# A helical minibinder against a DUF1934 protein

The target is a DUF1934 domain-containing protein from Bacillales.

Target sequence: MDSKTAGQTVQIRLHSSIQHPGQDKETHQIEALGRYVEKMGSSYLQYEEDQDGQKIQTTVKLGSDDALIMRSGAIKMRLPFSVGDDRQGEYRNNHVTFKLQVKTKVLRFIEEEMSGEFEVAYELYAEGSLLGTYELSITYSEGIK

Starting binder, 63 residues: SLEAHMRRLYRLEERKGRAFRVLVKETARQLGRDRMEEFTEEQARIAADTFFNFFAFVSGEPR

Folding the sequences together gives this model.
């Protein structure tokens, strides 16, 4: 099993932008150690986020034609992306499930041998109504530069 | 308490506006209520936790 199949430790830098209707735009930055894995011809990033003492495991299926963000912990979230092809995502916990329409505006993935850049910009809808506009930009690299 | 959880919900409504109103309507329906003012204490807690986590995780960033 080569190192990419077993996973590689990577430094992850994430920038996000959140715009909810009628509200000021929010931006966030995070740096984390995570893993880069190749499985069945696809590239994935895995990292952990800490929110107010709660750990959230995030997996991103990287791609230029389609991509997927999954989060798990106290909740489960699945956001599939494809430009020009609105897809159904989901957010759920033990009590409530939201079905989400994911309208992808931008999807870009550029992969180098030891690093990569991933960008997605999208809108989320629930029950036919716009919830907000979101952007996520991720860079990752093996080793520290 | 019910009062504490309802305050959390009203604060979220103020901060998230239309996005909150869309989601709370669906949440009330799934919990068997017509609107959030009818929530029991447990339902208010569930709703507040649900929305807090939803808005925190929708972009993949901690708050």

The site is built mostly of β-strands. These present hydrophobic target residues such as L14, I69, Y91, F98 and L131, alongside charged E26 and R71, while loops supply H20, P21 and N93. The binder meets this surface mainly with its second and third helices and its C-terminal loop.

All structures and binding effects described here are computed, and none is measured. Each round is compared with the best design so far, called the reference, which is initially the starting binder. Mutations are always in the binder.

## Round 1: A19->G/F51->E

Binder A19, in helix 2, rests against target L131, and binder F51, in helix 3, against target F98. Together the mutations are predicted to weaken binding. Both contacts fade to a graze. Lost hydrophobic packing is a likely cause, and glycine may also loosen the helix, but the two effects cannot be separated.

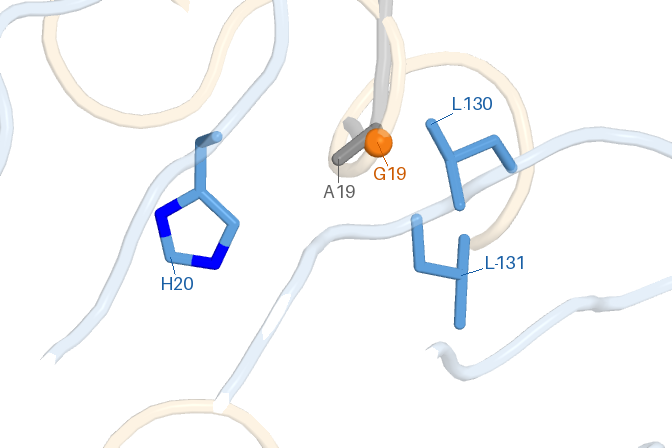
A19->G near target H20, L130 and L131, with the old side chain gray, the new one orange and target residues blue. These views use one predicted model apiece and draw its polar contacts as dashes; the text counts only contacts that most of the models share.

## Round 2: E61->R

Binder E61, in the terminal loop, lies against target H28. Compared with the reference, the binder carrying E61->R shows about the same predicted affinity. The arginine only brushes target H28 and Q51, and the tolerated reversal suggests that charge matters little here. E61 is retained.

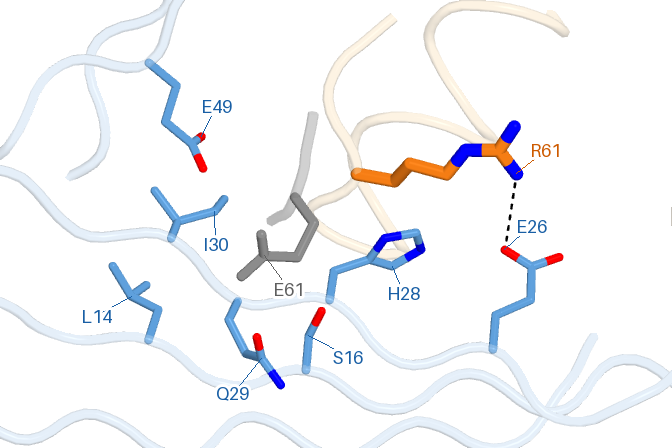
E61->R with target E26, H28, I30 and E49.

## Round 3: F55->I/E61->S

Binder F55, in helix 3, leans on target H20, and binder E61 on target H28. Swapping in this pair is expected to leave a far weaker binder. Binder S61 keeps its contact and adds a backbone hydrogen bond to target Q51, but I55 scarcely reaches target H20, and binder V22 parts from target L131. Since position 61 tolerates arginine, suspicion falls on the lost aromatic ring, though F55->I is not tested alone.

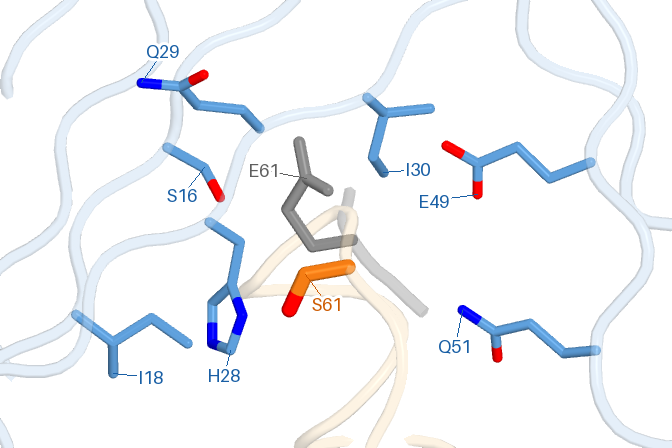
E61->S with target H28, I30 and Q51.

## Round 4: T50->S

Binder T50, in helix 3, hydrogen-bonds to target Y91 and N93 and touches target F98. With T50->S, the design is predicted to be a poorer binder than the reference. Serine preserves the hydrogen bonds but loses target F98. Threonine's methyl group probably matters because it covers part of that ring.

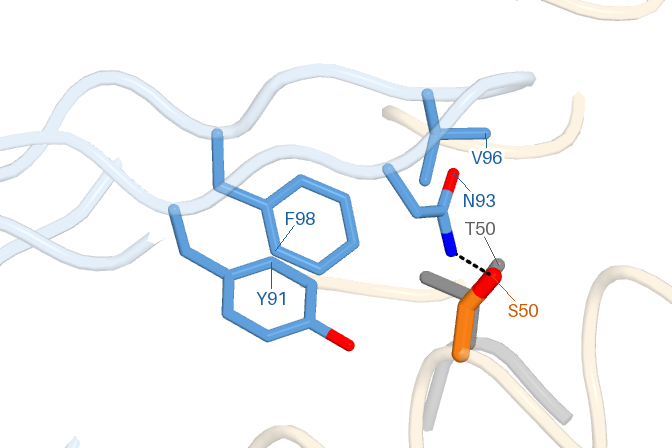
T50->S among target Y91, N93, V96 and F98.

## Round 5: R15->F

Binder R15, in helix 1, only grazes target Q23. If tested, R15->F is expected to come out behind the reference. Phenylalanine makes the same marginal contact, so the interface does not explain the loss.

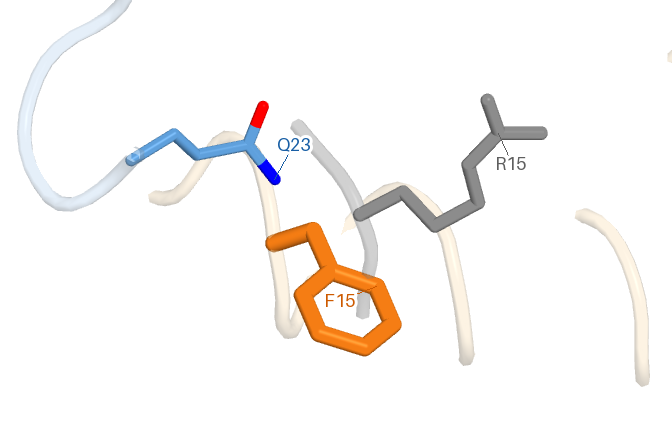
R15->F beside target Q23.

## Round 6: E14->D

Binder E14, also in helix 1, has only a glancing contact with target Q23. E14->D leaves predicted binding essentially unchanged. Aspartate is just as peripheral, which probably makes side-chain length unimportant here. The starting binder remains the reference.

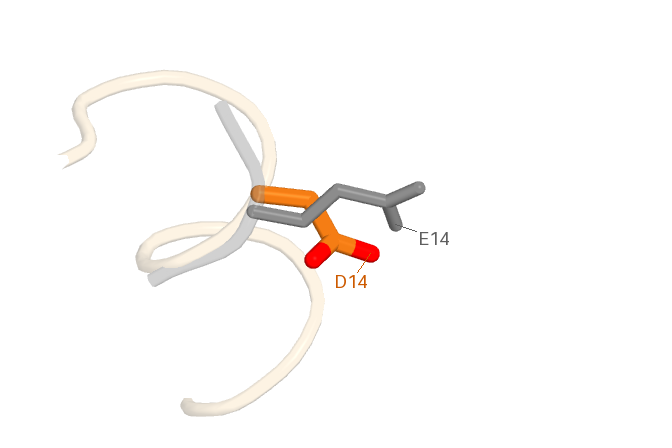
E14->D, with no target residue close enough to be drawn.

## Round 7: G60->F

Binder G60, in the loop just after helix 3, hardly touches target E49 and R71. Compared with the reference, the binder carrying G60->F shows a gain in predicted affinity. The new ring settles against target L14, I69, R71 and L136. It probably buries a largely hydrophobic patch of the strands that glycine cannot cover, outweighing the loss of binder T50's backbone hydrogen bond to target Y91. This design becomes the reference.

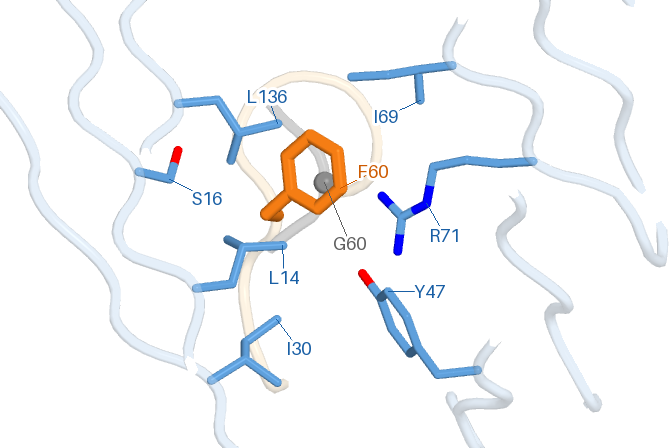
G60->F among target L14, I69, R71 and L136.

## Round 8: V22->K/S59->W

Binder V22, in helix 2, nestles against target A126, S129 and L131. Binder S59, at the end of helix 3, touches target I18 and makes a backbone hydrogen bond to target S16. Swapping in the pair is predicted to give a much weaker binder. Lysine trades valine's packing for contact with target E127 and a hydrogen bond to S129, while tryptophan finds no lasting partner. Either replacement may be too large for its place.

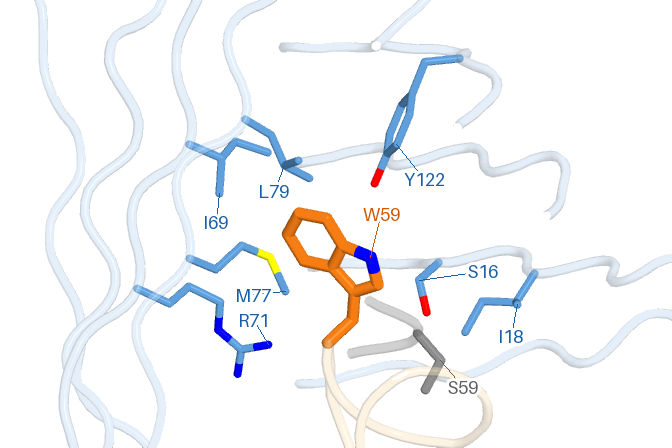
S59->W with target S16, I18, R71 and Y122.

## Round 9: R18->W/A19->W

In helix 2, binder R18 touches target P21, and binder A19 sits against target H20 and L131. The double tryptophan variant is modelled as a far poorer binder than the reference. Binder W18 holds no stable contact, W19 meets target P21 and L131, and binder V22 shifts from target L131 to E127. The added bulk plausibly displaces helix 2.

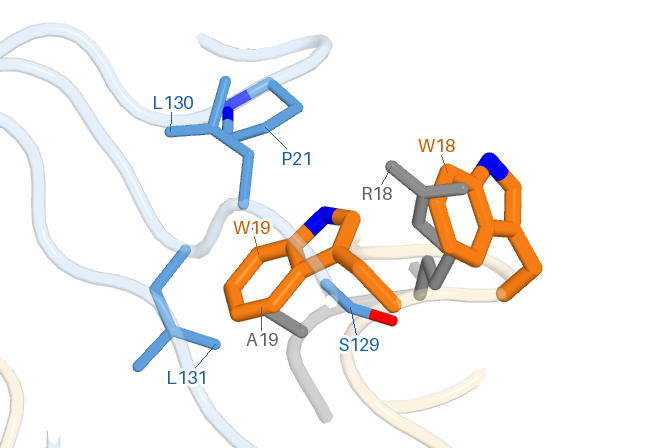
R18->W/A19->W near target P21, S129 and L131, with the old binder laid onto the new pose.

## Round 10: A19->F/N53->V

Binder A19 contacts target H20 and L131, while binder N53, in helix 3, skims target I75 and Y91. If tested, this pair is expected to fall far behind the reference. Valine gains contact with target I75, but phenylalanine exchanges alanine's partners for target P21, and binder V22 again leaves target L131. The resemblance to round 9 suggests crowding at position 19, although neither round isolates it.

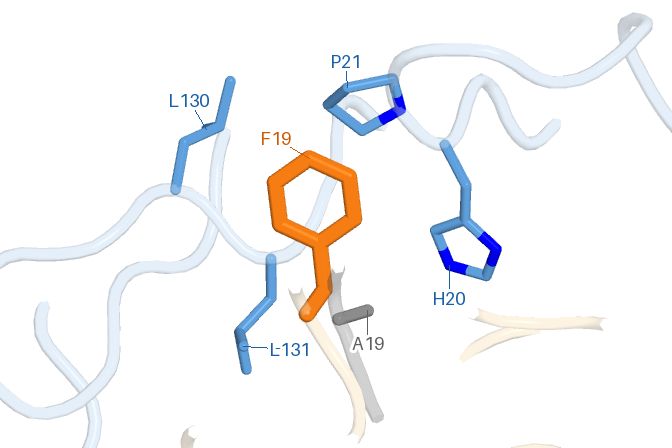
A19->F near target H20, P21 and L131.

## Round 11: R18->D/L23->M

Binder R18 lies against target P21, and binder L23, also in helix 2, bridges target F98 and L131. The pair leaves computed binding about the same. Aspartate loses target P21, whereas methionine keeps leucine's partners. The P21 contact thus seems dispensable, and position 23 appears to accept another hydrophobic chain of similar size. Neither mutation is carried forward.

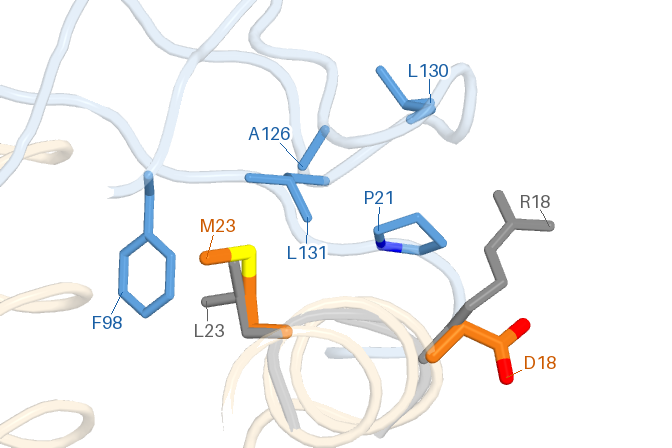
R18->D/L23->M with target P21, F98 and L131.

## Round 12: F57->M/S59->E

In helix 3, binder F57 contacts target I56, R71 and I75, and binder S59 contacts target S16 and I18. Relative to the reference, the binder carrying both mutations gains predicted affinity. Both positions keep their backbone hydrogen bonds. Methionine exchanges packing against target R71 for Y91, and glutamate extends to target H20, despite approaching the like-charged target E26. Either adjustment could account for the gain. The pair joins F60 in the new reference.

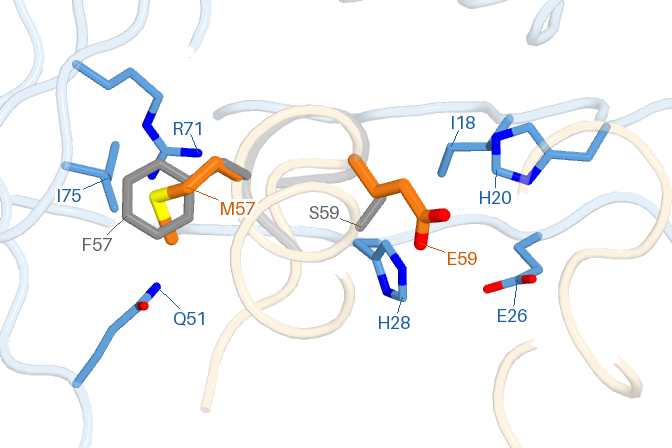
F57->M/S59->E with target I18, H20, E26, R71 and I75.

## Round 13: M57->D

Binder M57 touches target I56, I75 and Y91 and has a backbone hydrogen bond to target R71. Swapping in M57->D is predicted to leave an about equally good binder. Aspartate gives up target I56 but adds a hydrogen bond to target Y91, as does binder N53 through a backbone contact. Polar gains may offset the lost packing. The reference keeps M57.

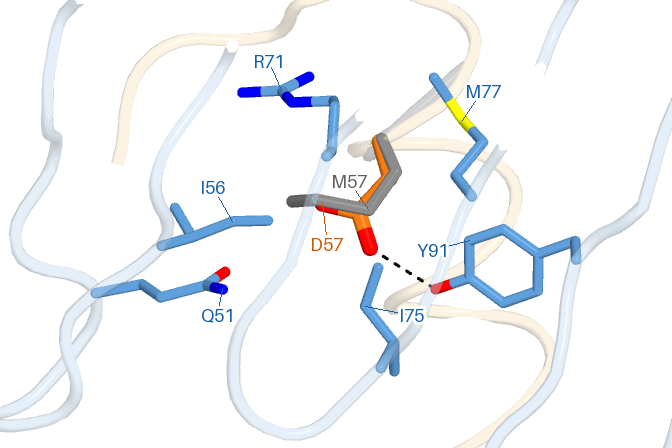
M57->D among target I56, R71, I75 and Y91.

## Round 14: F51->L/M57->D

Binder F51 rests on target F98, and binder M57 on target I56, I75 and Y91. With both mutations, the design is predicted to be a better binder than the reference. Aspartate behaves as before, leucine retains target F98, and binder Q30 and T50 now reach target V96. Because M57->D alone is neutral, the gain points to F51->L, at least alongside D57. The smaller hydrophobic side chain may let the helices seat more closely. Both mutations enter the reference.

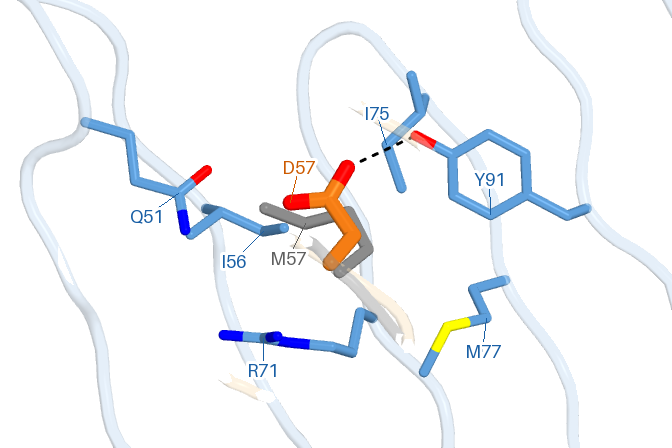
M57->D with target Q51, R71, I75 and Y91.

## Round 15: E59->D/F60->G

Binder E59 contacts target S16, I18 and H20, while binder F60 covers target L14, I69, R71 and L136. The pair leaves predicted binding roughly unchanged. Glycine abandons the hydrophobic patch, but binder D59 hydrogen-bonds to target H20 and Y134, and binder D57 forms a salt bridge with target R71. These polar contacts may compensate, so the ring's value appears to depend on its neighbours. The reference stands.

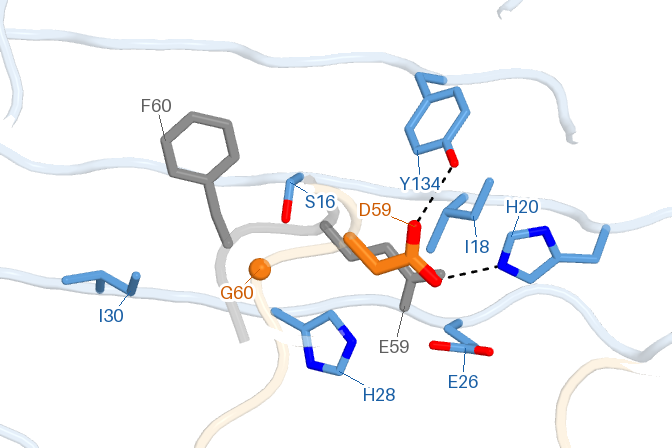
E59->D/F60->G with target I18, H20, H28 and Y134.

## Round 16: K16->Y/P62->R

Binder K16, in helix 1, forms a salt bridge with target E26, and binder P62, in the terminal loop, lies against target H28 and I30. Compared with the reference, the variant shows no real change in computed affinity. Tyrosine replaces the salt bridge with contact to target H20, and arginine still reaches target I30. These exchanges may roughly balance, and neither is kept.

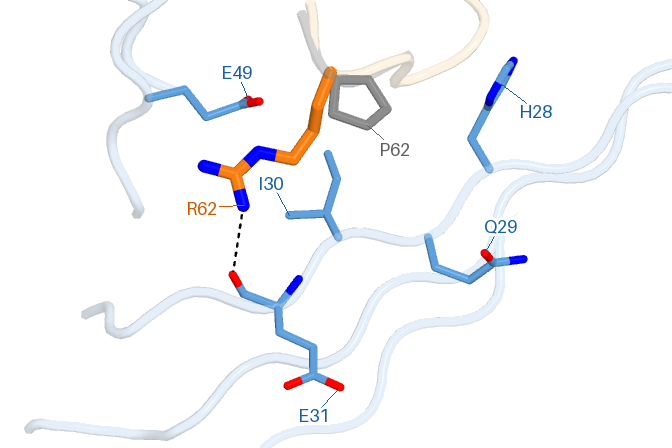
P62->R near target H28, I30, E31 and E49.

## Round 17: N53->G

Binder N53 engages target Y91 through a backbone hydrogen bond. Swapping in N53->G is expected to leave a comparable binder. The bond survives with glycine, suggesting that the asparagine side chain adds little. The reference is unchanged.

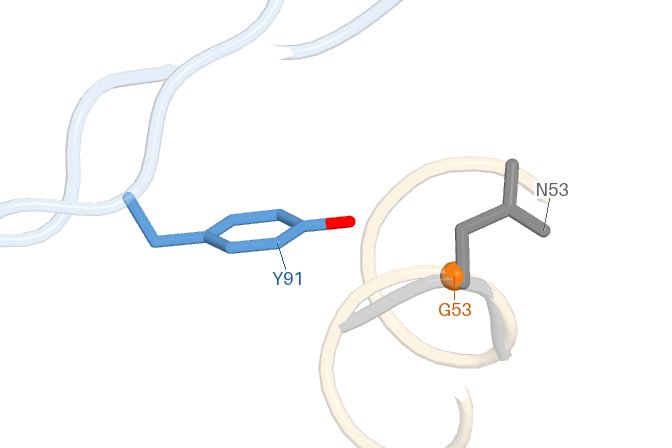
N53->G beside target Y91.

## Round 18: F60->I

Binder F60 lies against target L14, I69, R71 and L136. With F60->I, the binder is predicted to be on par with the reference. Isoleucine keeps target L14 and L136 and adds I30, while binder D57 pairs with target R71. As in round 15, removing the ring may free that arginine for a compensating salt bridge. F60 is retained.

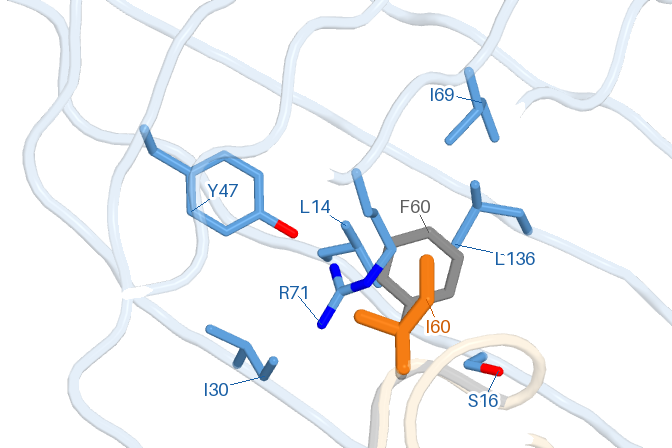
F60->I among target L14, I30, R71 and L136.

## The final design

The best design overall is that of round 14, carrying F51->L/F57->D/S59->E/G60->F relative to the start. It is predicted to bind far better than the starting binder, and its interface is modelled with confidence.

Final sequence: SLEAHMRRLYRLEERKGRAFRVLVKETARQLGRDRMEEFTEEQARIAADTLFNFFADVEFEPR

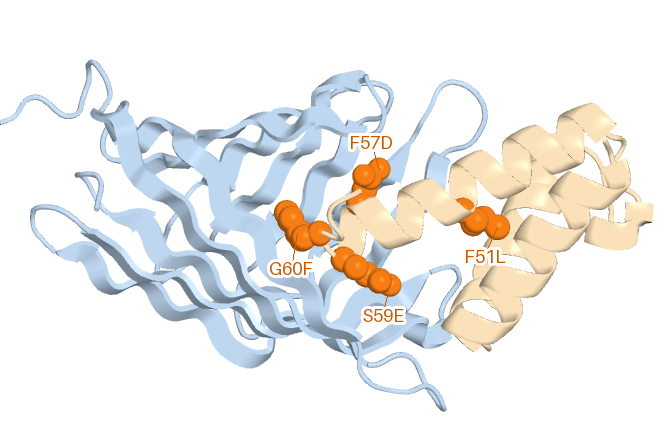
The final complex, with the target pale blue, the binder pale orange and the side chains that differ from the start as orange spheres.

## What this target wants from a binder

The predictions favor hydrophobic coverage of target F98 and L131. Binder L23 and F54 span both residues, although F54 is never varied. Against target F98, threonine is preferred to serine at binder position 50, and leucine to phenylalanine at 51 when D57 is present.

Near target L131, they favor compact side chains, alanine at binder position 19 and valine at 22. Every large predicted loss breaks the contact between position 22 and target L131. An aromatic residue at binder position 55, facing target H20, also appears worth keeping.

At the end of helix 3, the favored arrangement combines D57, hydrogen-bonded to target Y91 and R71, with E59 reaching target H20 and phenylalanine or isoleucine at 60 over target L14 and L136. Glycine at 60 keeps pace when accompanied by aspartates at 57 and 59. Binder positions 14, 16, 18, 53, 61 and 62 each tolerate at least one replacement.

The predictions disfavor serine at binder position 50 and phenylalanine at 15. On the less certain evidence of paired mutations, they also argue against glycine or large aromatics at 19, lysine at 22, glutamate at 51, isoleucine at 55 and tryptophan at 59.